A tryptophan sits on a short strand near the start of the target chain, the only one in the site I want to take you through. Around it lie helices bearing aromatic, aliphatic and acidic side chains, and farther along, a loop runs into a neighbouring strand. The target is a plasmid stabilization protein from Polaribacter, possibly just one domain of it, and the binder is an antibody Fv. Every structure and every effect on binding here came from prediction, so take them as plausible estimates that no experiment has checked.

The target sequence: MIIKWTDLAYDSFEDEIDFIINKWNKKEALKFSVLVQGFLILLEENPYLGKMSSYKGFRQFVLSTQTKIWYKIDEKMEIIYISFFWNNKKHPTNLIKYLK

The starting heavy and light chains: VH: DVQLQESGPSLVKPSQTLSLTCSVTGDSVSNRGWSWIRKFPGNRLEYMGYVTRLGVATYNPSLKSRISITRDTSKNQYYLDLNSVTTEDTATYYCANQNLNYWGQGTLVTVSA VL: DIVLTQSPATLSVTPGNSVSLSCRASQSIRFILHWYQQKSHESPRLLIKYASVRMSGIPSRFRGRGRGTRFRLSINSVETEDFGMYFCQQDKDFPPTFGGGTKLEIK

Predicted starting complex, target first:
Amino acid sequence: MIIKWTDLAYDSFEDEIDFIINKWNKKEALKFSVLVQGFLILLEENPYLGKMSSYKGFRQFVLSTQTKIWYKIDEKMEIIYISFFWNNKKHPTNLIKYLK
Amino acid sequence: DVQLQESGPSLVKPSQTLSLTCSVTGDSVSNRGWSWIRKFPGNRLEYMGYVTRLGVATYNPSLKSRISITRDTSKNQYYLDLNSVTTEDTATYYCANQNLNYWGQGTLVTVSA
Amino acid sequence: DIVLTQSPATLSVTPGNSVSLSCRASQSIRFILHWYQQKSHESPRLLIKYASVRMSGIPSRFRGRGRGTRFRLSINSVETEDFGMYFCQQDKDFPPTFGGGTKLEIK
């Protein structure tokens, strides 16, 4: 399947990169970026790797101890929409805003 | 092991329809999305479009309504039709899977009077 | 469409030396850039996805890097089997687009 990113996905990815740089360094942020890139390749061939969430159409996958990736599948167009990255230290109320 | 093979005419006259077949072995045509790509003289590559597992096609806007990509699951094949060709459509045509990691050998199609 | 510009158009190298191939995008494609090798009379072969991830079976002498608009493919200690054309391809926006290629040839 083809992968596309929403604007929120780009913004939340950059937020995770900024968080890692501020807490640790650029080297650790690079490791996270490589982790994401490897996951996207795996996801292209295995779209259903993420668990179905209680929110209609959203799937989630644990990338690291701090970060989940949330995505949707358009079965008709065979597009995986990366929806956002979620840091588990954020308040759960903010998660609901991303999910609508 | 997935293998792809293009077939069709090597010469097509201007204004005619270019029709190519991609034969798939090692996987069912219904299990993946499939693409057509062409390479012009001078090494310029153009992505033409793809068809999904459900038979829904999406095309490069540069080809407008001239292009059709279809499939036949019983023959394990998918097809390219390009209408109203000109000499500018002379290229090597490749079939490939949607993710472009399995490619056919390519077939040269020359458009000439 | 997003335009990819590859440079140089031709790169002559003696086997054993290292080279770097450049790909520049007309707008940011983040890291969604892929590299292909095409030898004479062969189909394209996917080498690297997402700027830096080598595909299975690709030798470690191939390394990709870059983000945004500037990308490089490095080949350390070029082998005779490495000669051919190299293309970059963006997959951020539909339609996917390709660079004009770099020909790697023996010096």
């Amino acid at each position: 399947m083809i992968i596309k990113w929403t604007d929120l996905a780009y913004d939340s990815f950059e937020d995770e990169i900024d968080f890692i740089i501020n807490k640790w360094n650029k080297k650790e942020a690079l490791k996270f970026s490589v982790l994401v890139q490897g996951f996207l390749i795996l996801l292209e061939e295995n779209p259903y790797l993420g668990k179905m969430s209680s929110y209609k159409g959203f799937r989630q996958f644990v990338l690291s101890t701090q970060t989940k990736i949330w995505y949707k599948i358009d079965e008709k167009m065979e597009i995986i929409y990366i929806s956002f990255f979620w840091n588990n230290k954020k308040h759960p109320t903010n998660l609901i805003k991303y999910l609508k | 092991d997935v293998q792809l093979q293009e077939s069709g005419p090597s010469l097509v006259k201007p204004s005619q329809t270019l029709s190519l077949t991609c034969s798939v072995t090692g996987d069912s045509v219904s299990n993946r999305g499939w693409s057509w790509i062409r390479k012009f003289p001078g090494n310029r590559l153009e992505y033409m479009g793809y068809v999904t597992r459900l038979g829904v096609a999406t095309y490069n806007p540069s080809l407008k309504s001239r292009i059709s990509i279809t499939r036949d699951t019983s023959k394990n094949q998918y097809y390219l039709d390009l209408n109203s060709v000109t000499t500018e459509d002379t290229a090597t045509y490749y079939c490939a899977n949607q993710n472009l990691n399995y490619w056919g050998q390519g077939t040269l199609v020359t458009v000439s009077a | 469409d997003i335009v990819l510009t590859q440079s140089p158009a031709t790169l002559s190298v003696t086997p054993g030396n290292s080279v770097s191939l450049s790909c520049r995008a007309s707008q940011s494609i983040r890291f969604i850039l892929h590299w292909y090798q095409q030898k004479s009379h062969e189909s394209p072969r996917l080498l690297i996805k997402y700027a830096s991830v080598r595909m299975s079976g690709i030798p470690s002498r191939f390394r990709g890097r870059g983000r945004g608009t500037r990308f490089r493919l490095s080949i350390n200690s070029v082998e005779t089997e490495d000669f051919g054309m190299y293309f970059c391809q963006q997959d951020k926006d539909f339609p996917p687009t390709f660079g004009g290629g770099t020909k790697l040839e023996i010096k």

Numbering runs sequentially along each chain rather than following an antibody scheme. Binder residues are labelled heavy or light, and the others belong to the target.

In the starting model, the light chain covered the helical part of the site. Light F31 lay against W5, F13, Q37 and L40, while light K49, Y50, S52 and V53 gathered along the stretch from Q37 to E44. The heavy chain's CDR-H2 met the segment from E75 to E78, heavy Q98 rested on M1 and I2, and heavy R32 paired with E45. A script then chose substitutions, each made on the best design so far.

The first variant was light D91→S, in CDR-L3, and predicted binding was stronger. The aspartate had only grazed the target's I3, and the serine did the same. Elsewhere, heavy Q98 gained a hydrogen bond to the backbone of M1. Shedding a negative charge may have helped against a site with so many glutamates, though the contacts at this position offered no explanation. This variant became the best design so far.

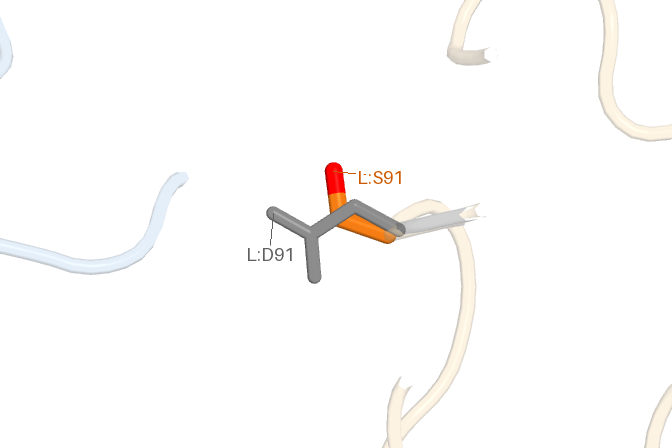
Light D91→S, with no target residue near enough to draw; in the close-ups the old side chain is gray, the new one orange and target residues blue. Dashes in these pictures mark polar contacts in a single prediction; the text follows the consensus of the predictions, so the two can differ.

Light R30→I, in CDR-L1, was predicted to be neutral. In the best design so far, the arginine leaned on Y10 and formed a salt bridge with E14. Isoleucine gave up the salt bridge but touched W5 and F13 as well as Y10. Light F31 also reached V36, while heavy Q98 lost its bond to M1. It looked like an even trade of charge pairing for hydrophobic contact, and the arginine stayed.

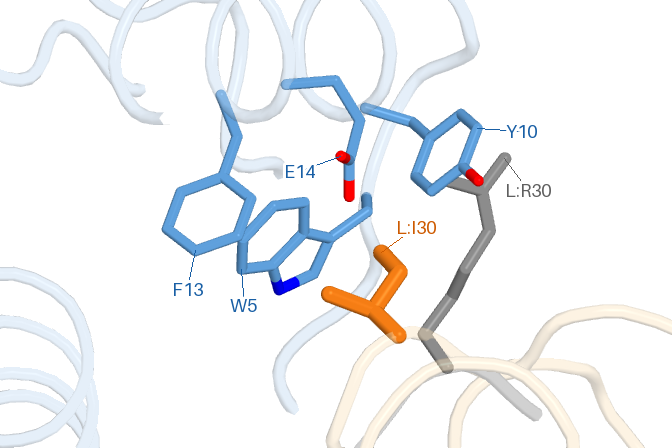
Light R30→I beside the target's W5, Y10, F13 and E14.

With heavy Y50→D, in CDR-H2, predicted affinity was much lower. The tyrosine had been resting against I2 and hydrogen bonding to the backbone of M77. With aspartate, the complex could not be modelled reliably, so I have no new contacts to describe. Presumably a short, charged side chain was a poor stand-in for a ring that covered a hydrophobic residue. The tyrosine was retained.

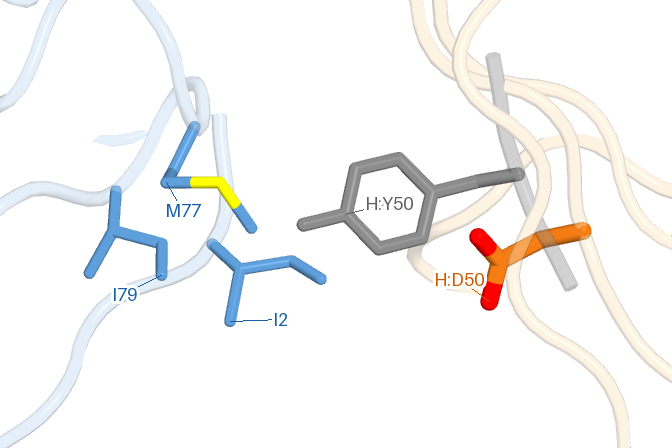
Heavy Y50→D with the target's I2, M77 and I79.

At the same position, heavy Y50→F gave weaker predicted binding. Phenylalanine is tyrosine without the hydroxyl, which makes this a clean comparison. The ring still lay against I2, but the hydrogen bond to the M77 backbone was gone. I infer that the hydroxyl contributed something beyond what the ring supplied. The best design so far was unchanged.

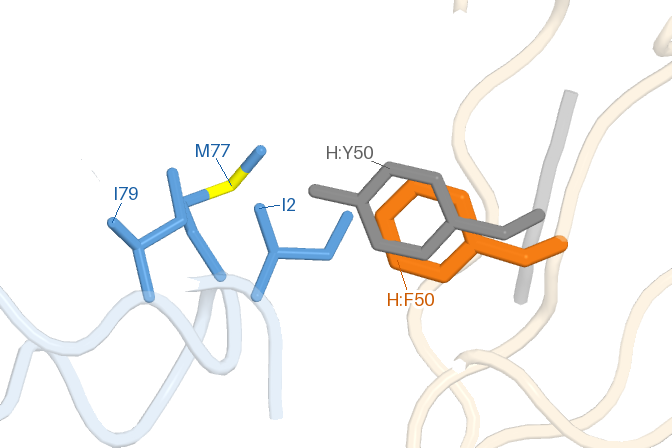
Heavy Y50→F near I2, M77 and I79 of the target.

Moving to CDR-H3, heavy N99→W made the modelled interface deteriorate sharply. The asparagine had sat against E44 and hydrogen bonded to E45. The tryptophan variant yielded no trustworthy placement on the target. An indole is far larger than an amide, and the simplest reading is that there was no room for it. This substitution was dropped.

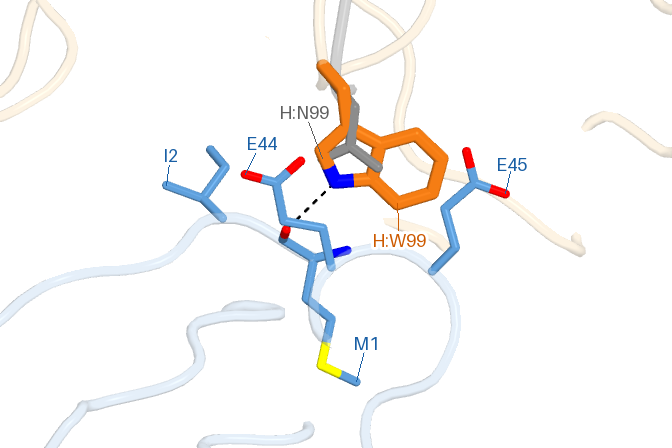
Heavy N99→W with target residues M1, I2, E44 and E45.

Back in CDR-H2, heavy L54→Q left predicted affinity essentially unchanged. Leucine had lain against K76, whereas glutamine only brushed E75 and K76, and the bond from heavy Q98 to M1 disappeared. Since a polar side chain did about as well as a greasy one, the leucine's hydrophobic contact probably counted for little. With nothing gained, the leucine remained.

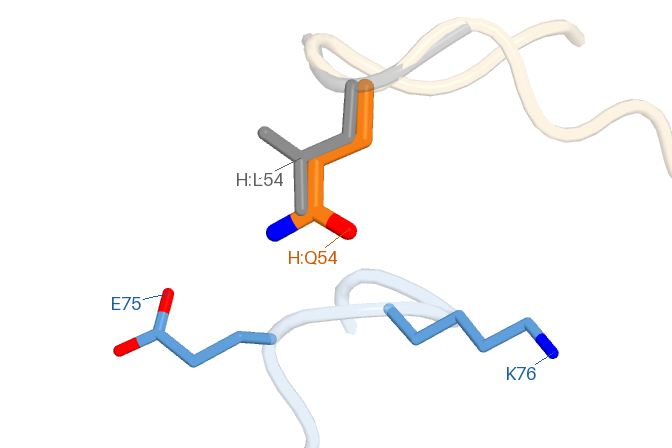
Heavy L54→Q next to the target's E75 and K76.

Light Y50→W, in CDR-L2, was predicted to be deleterious. This tyrosine spread across Q37, L40, I41 and E44 on the helix, and it hydrogen bonded to E44. Tryptophan held on to Q37, L40 and I41 and reached I3, but it lost E44 altogether. Light F31 also came away from L40, and heavy Q98 lost its bond to M1. The larger ring seems to have sacrificed a polar anchor while disturbing a neighbour, and it was not kept.

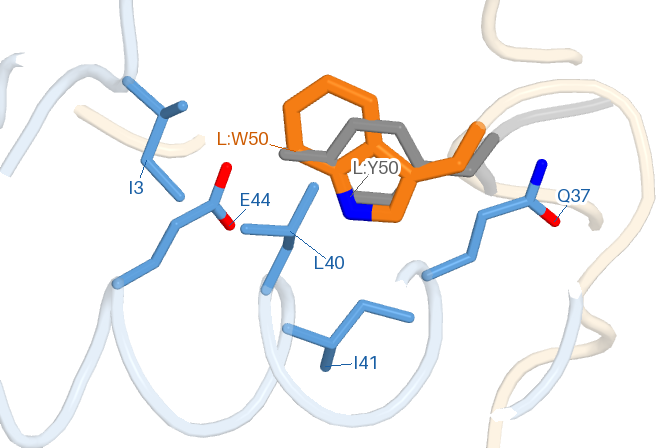
Light Y50→W among the target's I3, Q37, L40, I41 and E44.

For heavy T52→Q, in CDR-H2, predicted affinity was lower. The threonine had nestled against M77 and E78 while hydrogen bonding to the backbone of K76. Glutamine still touched E78 but bonded to the backbone of M77 instead, and heavy Y50 lost its own bond there. Heavy R53 lost its salt bridge with E78 and heavy Q98 its bond to M1, although the backbone of heavy L54 gained a bond to E78. The longer side chain apparently rearranged a network that had fitted well around threonine, so threonine stayed.

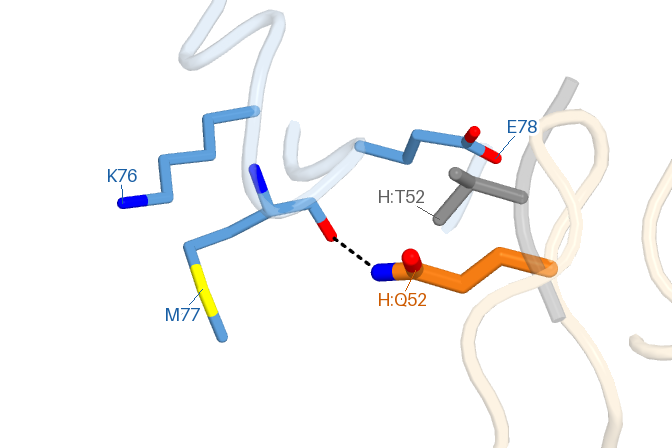
Heavy T52→Q with K76, M77 and E78 of the target.

When heavy G33→A was made in CDR-H1, the modelled interface improved. The glycine backbone had hydrogen bonded to E78, while the alanine made only glancing contact with that residue. Heavy N99 also lost its hydrogen bond to E45. These losses do not account for a gain. Alanine restricts the backbone more than glycine does, so it may have steadied the loop, but that is conjecture. The substitution was carried forward alongside light D91→S.

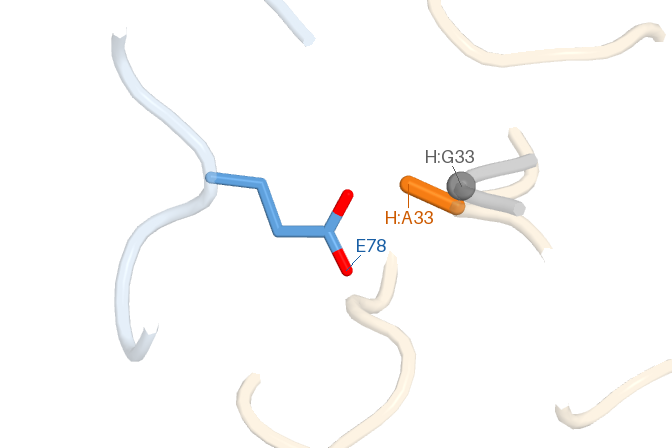
Heavy G33→A beside the target's E78.

Heavy T58→I, in CDR-H2, made no appreciable difference to predicted binding. Threonine touched M77, and so did isoleucine. Both side chains branch at the beta carbon, and the tie suggests that the threonine hydroxyl was dispensable here and that extra hydrophobic bulk added little. The best design so far kept its threonine.

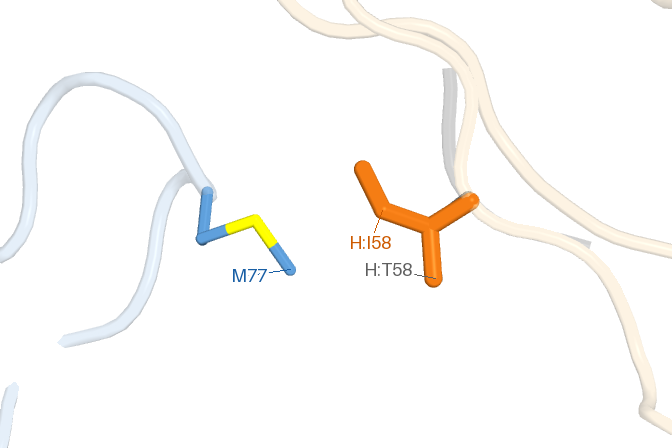
Heavy T58→I against M77 of the target.

In the same loop, heavy R53→I was predicted to be strongly deleterious. The arginine had engaged E78 through a backbone hydrogen bond, close side-chain contact and a salt bridge. Isoleucine preserved the backbone bond and the close contact, so what went missing was the salt bridge. That points to the positive charge as the valuable part of this residue. Notice the contrast with light position 30, where the same substitution found new hydrophobic partners to compensate. Here it found none, and the arginine was retained.

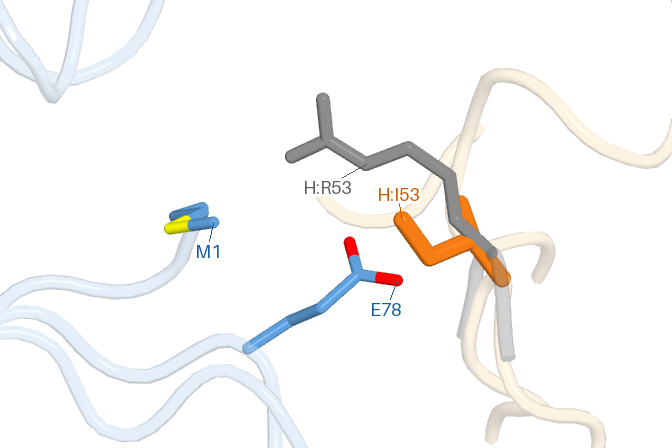
Heavy R53→I with the target's M1 and E78.

Returning to CDR-L2, light Y50→L made predicted binding much weaker. Leucine still met Q37, L40 and I41, but it neither touched E44 nor hydrogen bonded to it. Tryptophan had lost E44 too, at a smaller cost. Together they suggest that this position benefited both from a broad aromatic face on the helix and from a hydroxyl that reached the glutamate, and leucine offered neither. The tyrosine stayed in place.

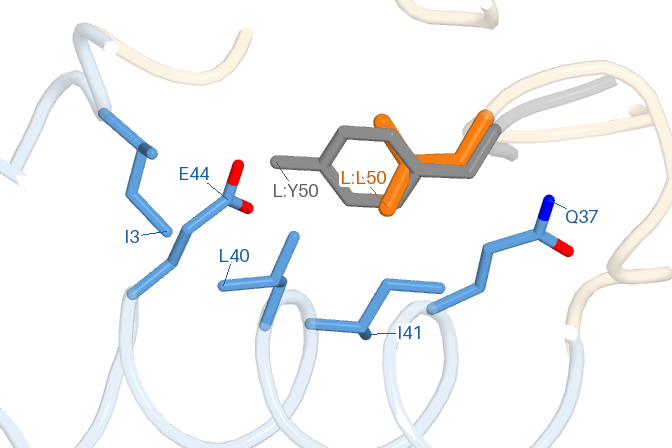
Light Y50→L with target residues I3, Q37, L40, I41 and E44.

On the other chain, heavy Y50→R lowered predicted affinity steeply. Like the tyrosine, the arginine lay against I2 and hydrogen bonded to the M77 backbone. The visible losses were elsewhere: heavy R32 no longer paired with E45, and heavy Q98 lost its bonds to the backbones of M1 and E78. A flexible, charged side chain could evidently reach the same partners, but it may have unsettled its surroundings. Taken with aspartate and phenylalanine, this argued for an uncharged ring with a hydroxyl, and the variant was set aside.

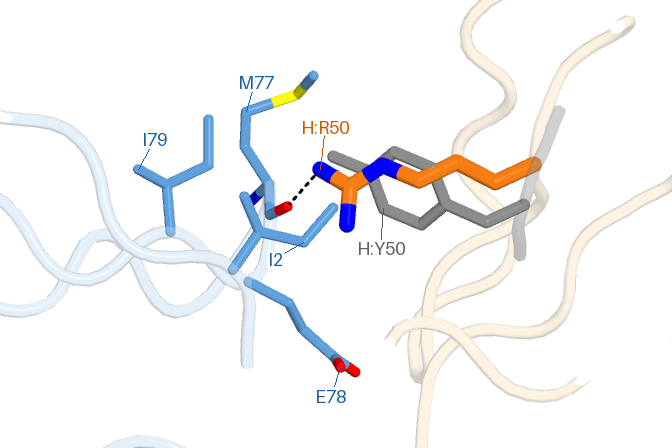
Heavy Y50→R near the target's I2, M77, E78 and I79.

Heavy N99→L, in CDR-H3, was predicted to be beneficial. By this stage the asparagine was touching E44 and hydrogen bonding to the backbone of M1. Leucine kept the E44 contact without the hydrogen bond, and heavy Q98 lost its bond to M1 as well. Leucine is close to asparagine in shape but nonpolar, so it may have filled the same space without the cost of stripping water from an amide. This became the best design so far, with light D91→S and heavy G33→A still in place.

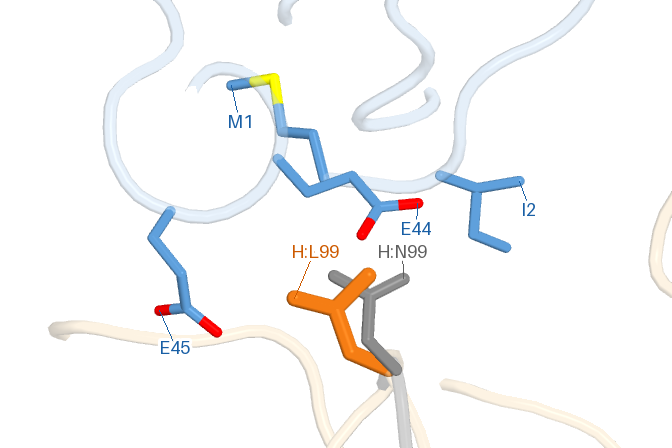
Heavy N99→L with M1, I2, E44 and E45 of the target.

From there, heavy L99→H caused a large deterioration of the modelled interface. Histidine touched E44 as leucine had, and both it and heavy Q98 formed hydrogen bonds to the M1 backbone, while heavy T58 lost contact with M77. So restoring those bonds did not rescue the variant. Across asparagine, tryptophan, leucine and histidine, the position seemed to prefer a moderately sized aliphatic side chain and to tolerate rings poorly. Leucine was kept.

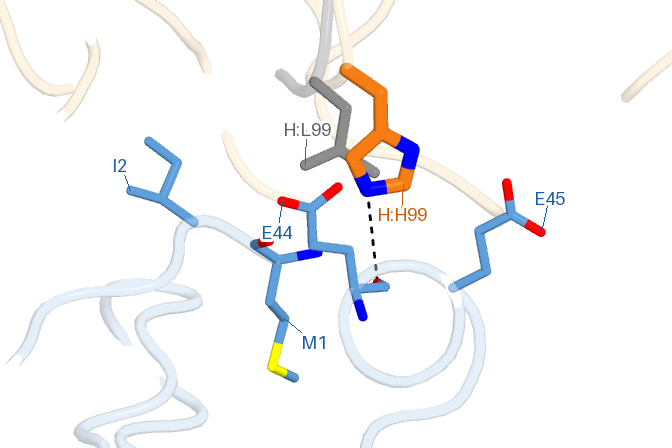
Heavy L99→H with the target's M1, I2, E44 and E45.

Predicted binding was far weaker with heavy T52→W, in CDR-H2. The threonine had been tucked against M77 and E78 and bonded to the K76 backbone, and with tryptophan no dependable complex emerged. Glutamine had already been unfavorable here, and the still bulkier residue fared worse, as one would expect of a tight space. The threonine remained.

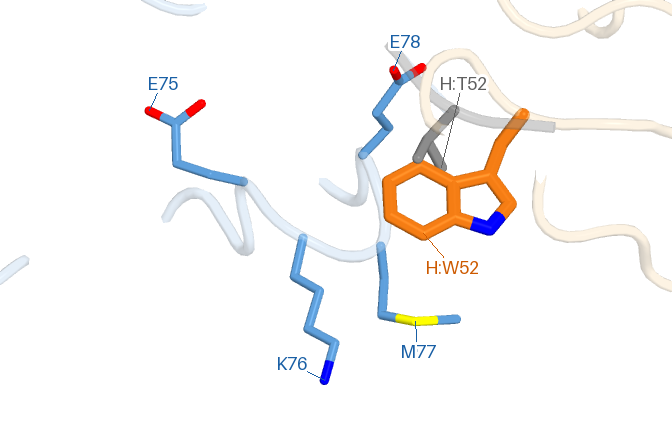
Heavy T52→W beside target residues E75, K76, M77 and E78.

Nearby in that loop, heavy L54→T gave lower predicted affinity. The leucine now only skimmed E75, K76 and E78, and threonine skimmed K76 and E78. More tellingly, heavy T52 lost its hydrogen bond to the K76 backbone. Because glutamine had been tolerated, polarity alone is an unlikely cause, and branching close to the backbone may instead have shifted the loop. The substitution was not carried forward.

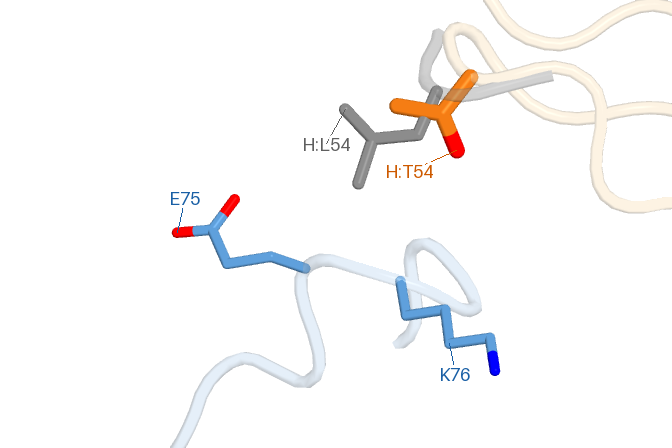
Heavy L54→T near the target's E75 and K76.

With heavy T58→M, also in CDR-H2, the modelled interface deteriorated severely. Threonine had rested against M77, but the methionine variant could not be placed on the target with any certainty. Given that isoleucine had been neutral, the trouble was probably methionine's length or lack of beta branching rather than its hydrophobicity, though there were no reliable contacts to confirm this. Threonine stayed.

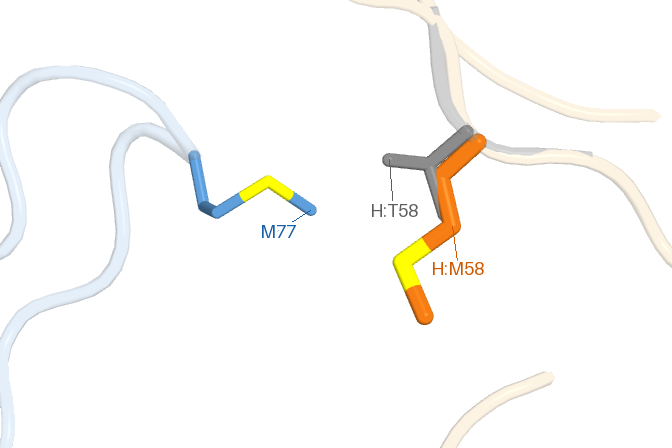
Heavy T58→M with the target's M77, the variant being overlaid on the earlier design's pose.

The best design overall therefore carried light D91→S together with heavy G33→A/N99→L. Its predicted binding was much stronger than that of the starting antibody, and its interface was modelled with confidence.

The final heavy and light chains: VH: DVQLQESGPSLVKPSQTLSLTCSVTGDSVSNRAWSWIRKFPGNRLEYMGYVTRLGVATYNPSLKSRISITRDTSKNQYYLDLNSVTTEDTATYYCANQLLNYWGQGTLVTVSA VL: DIVLTQSPATLSVTPGNSVSLSCRASQSIRFILHWYQQKSHESPRLLIKYASVRMSGIPSRFRGRGRGTRFRLSINSVETEDFGMYFCQQSKDFPPTFGGGTKLEIK

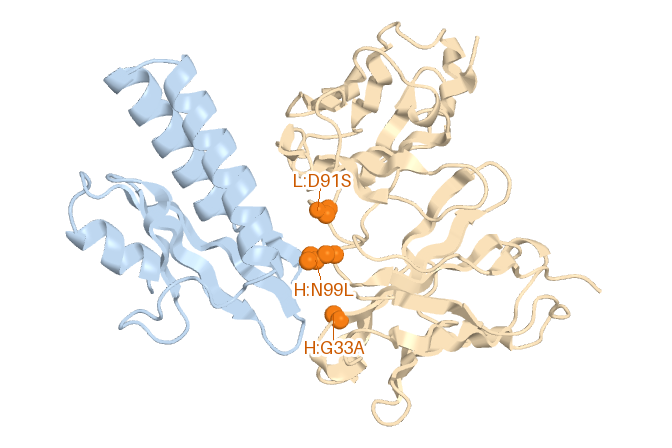
The whole final complex, with the target in pale blue, the binder in pale orange and the side chains that differ from the start as orange spheres.

So what did this target want from a binder? On the helical side, the predictions favored tyrosine at light 50, lying across Q37, L40 and I41 and hydrogen bonding to E44. Light position 30 accepted either an arginine pairing with E14 or an isoleucine on the aromatic patch. Light F31 covered that patch, while light K49 and heavy R32 paired with E44 and E45, though none of those residues was varied.

Around the target's loop, the predictions favored tyrosine at heavy 50 to link I2 with the M77 backbone, a small threonine at heavy 52, arginine at heavy 53 to pair with E78, and a beta-branched residue at heavy 58 against M77. The gains came from modest changes: serine at light 91, alanine at heavy 33 and leucine at heavy 99.

The predictions argued against replacing either of those tyrosines, removing the charge at heavy 53, enlarging heavy 52, or putting threonine at heavy 54, methionine at heavy 58 or a ring at heavy 99. They also cautioned against judging a variant by its hydrogen bonds alone, since at this site a side chain that suited its space could be favored even when it gave such bonds up.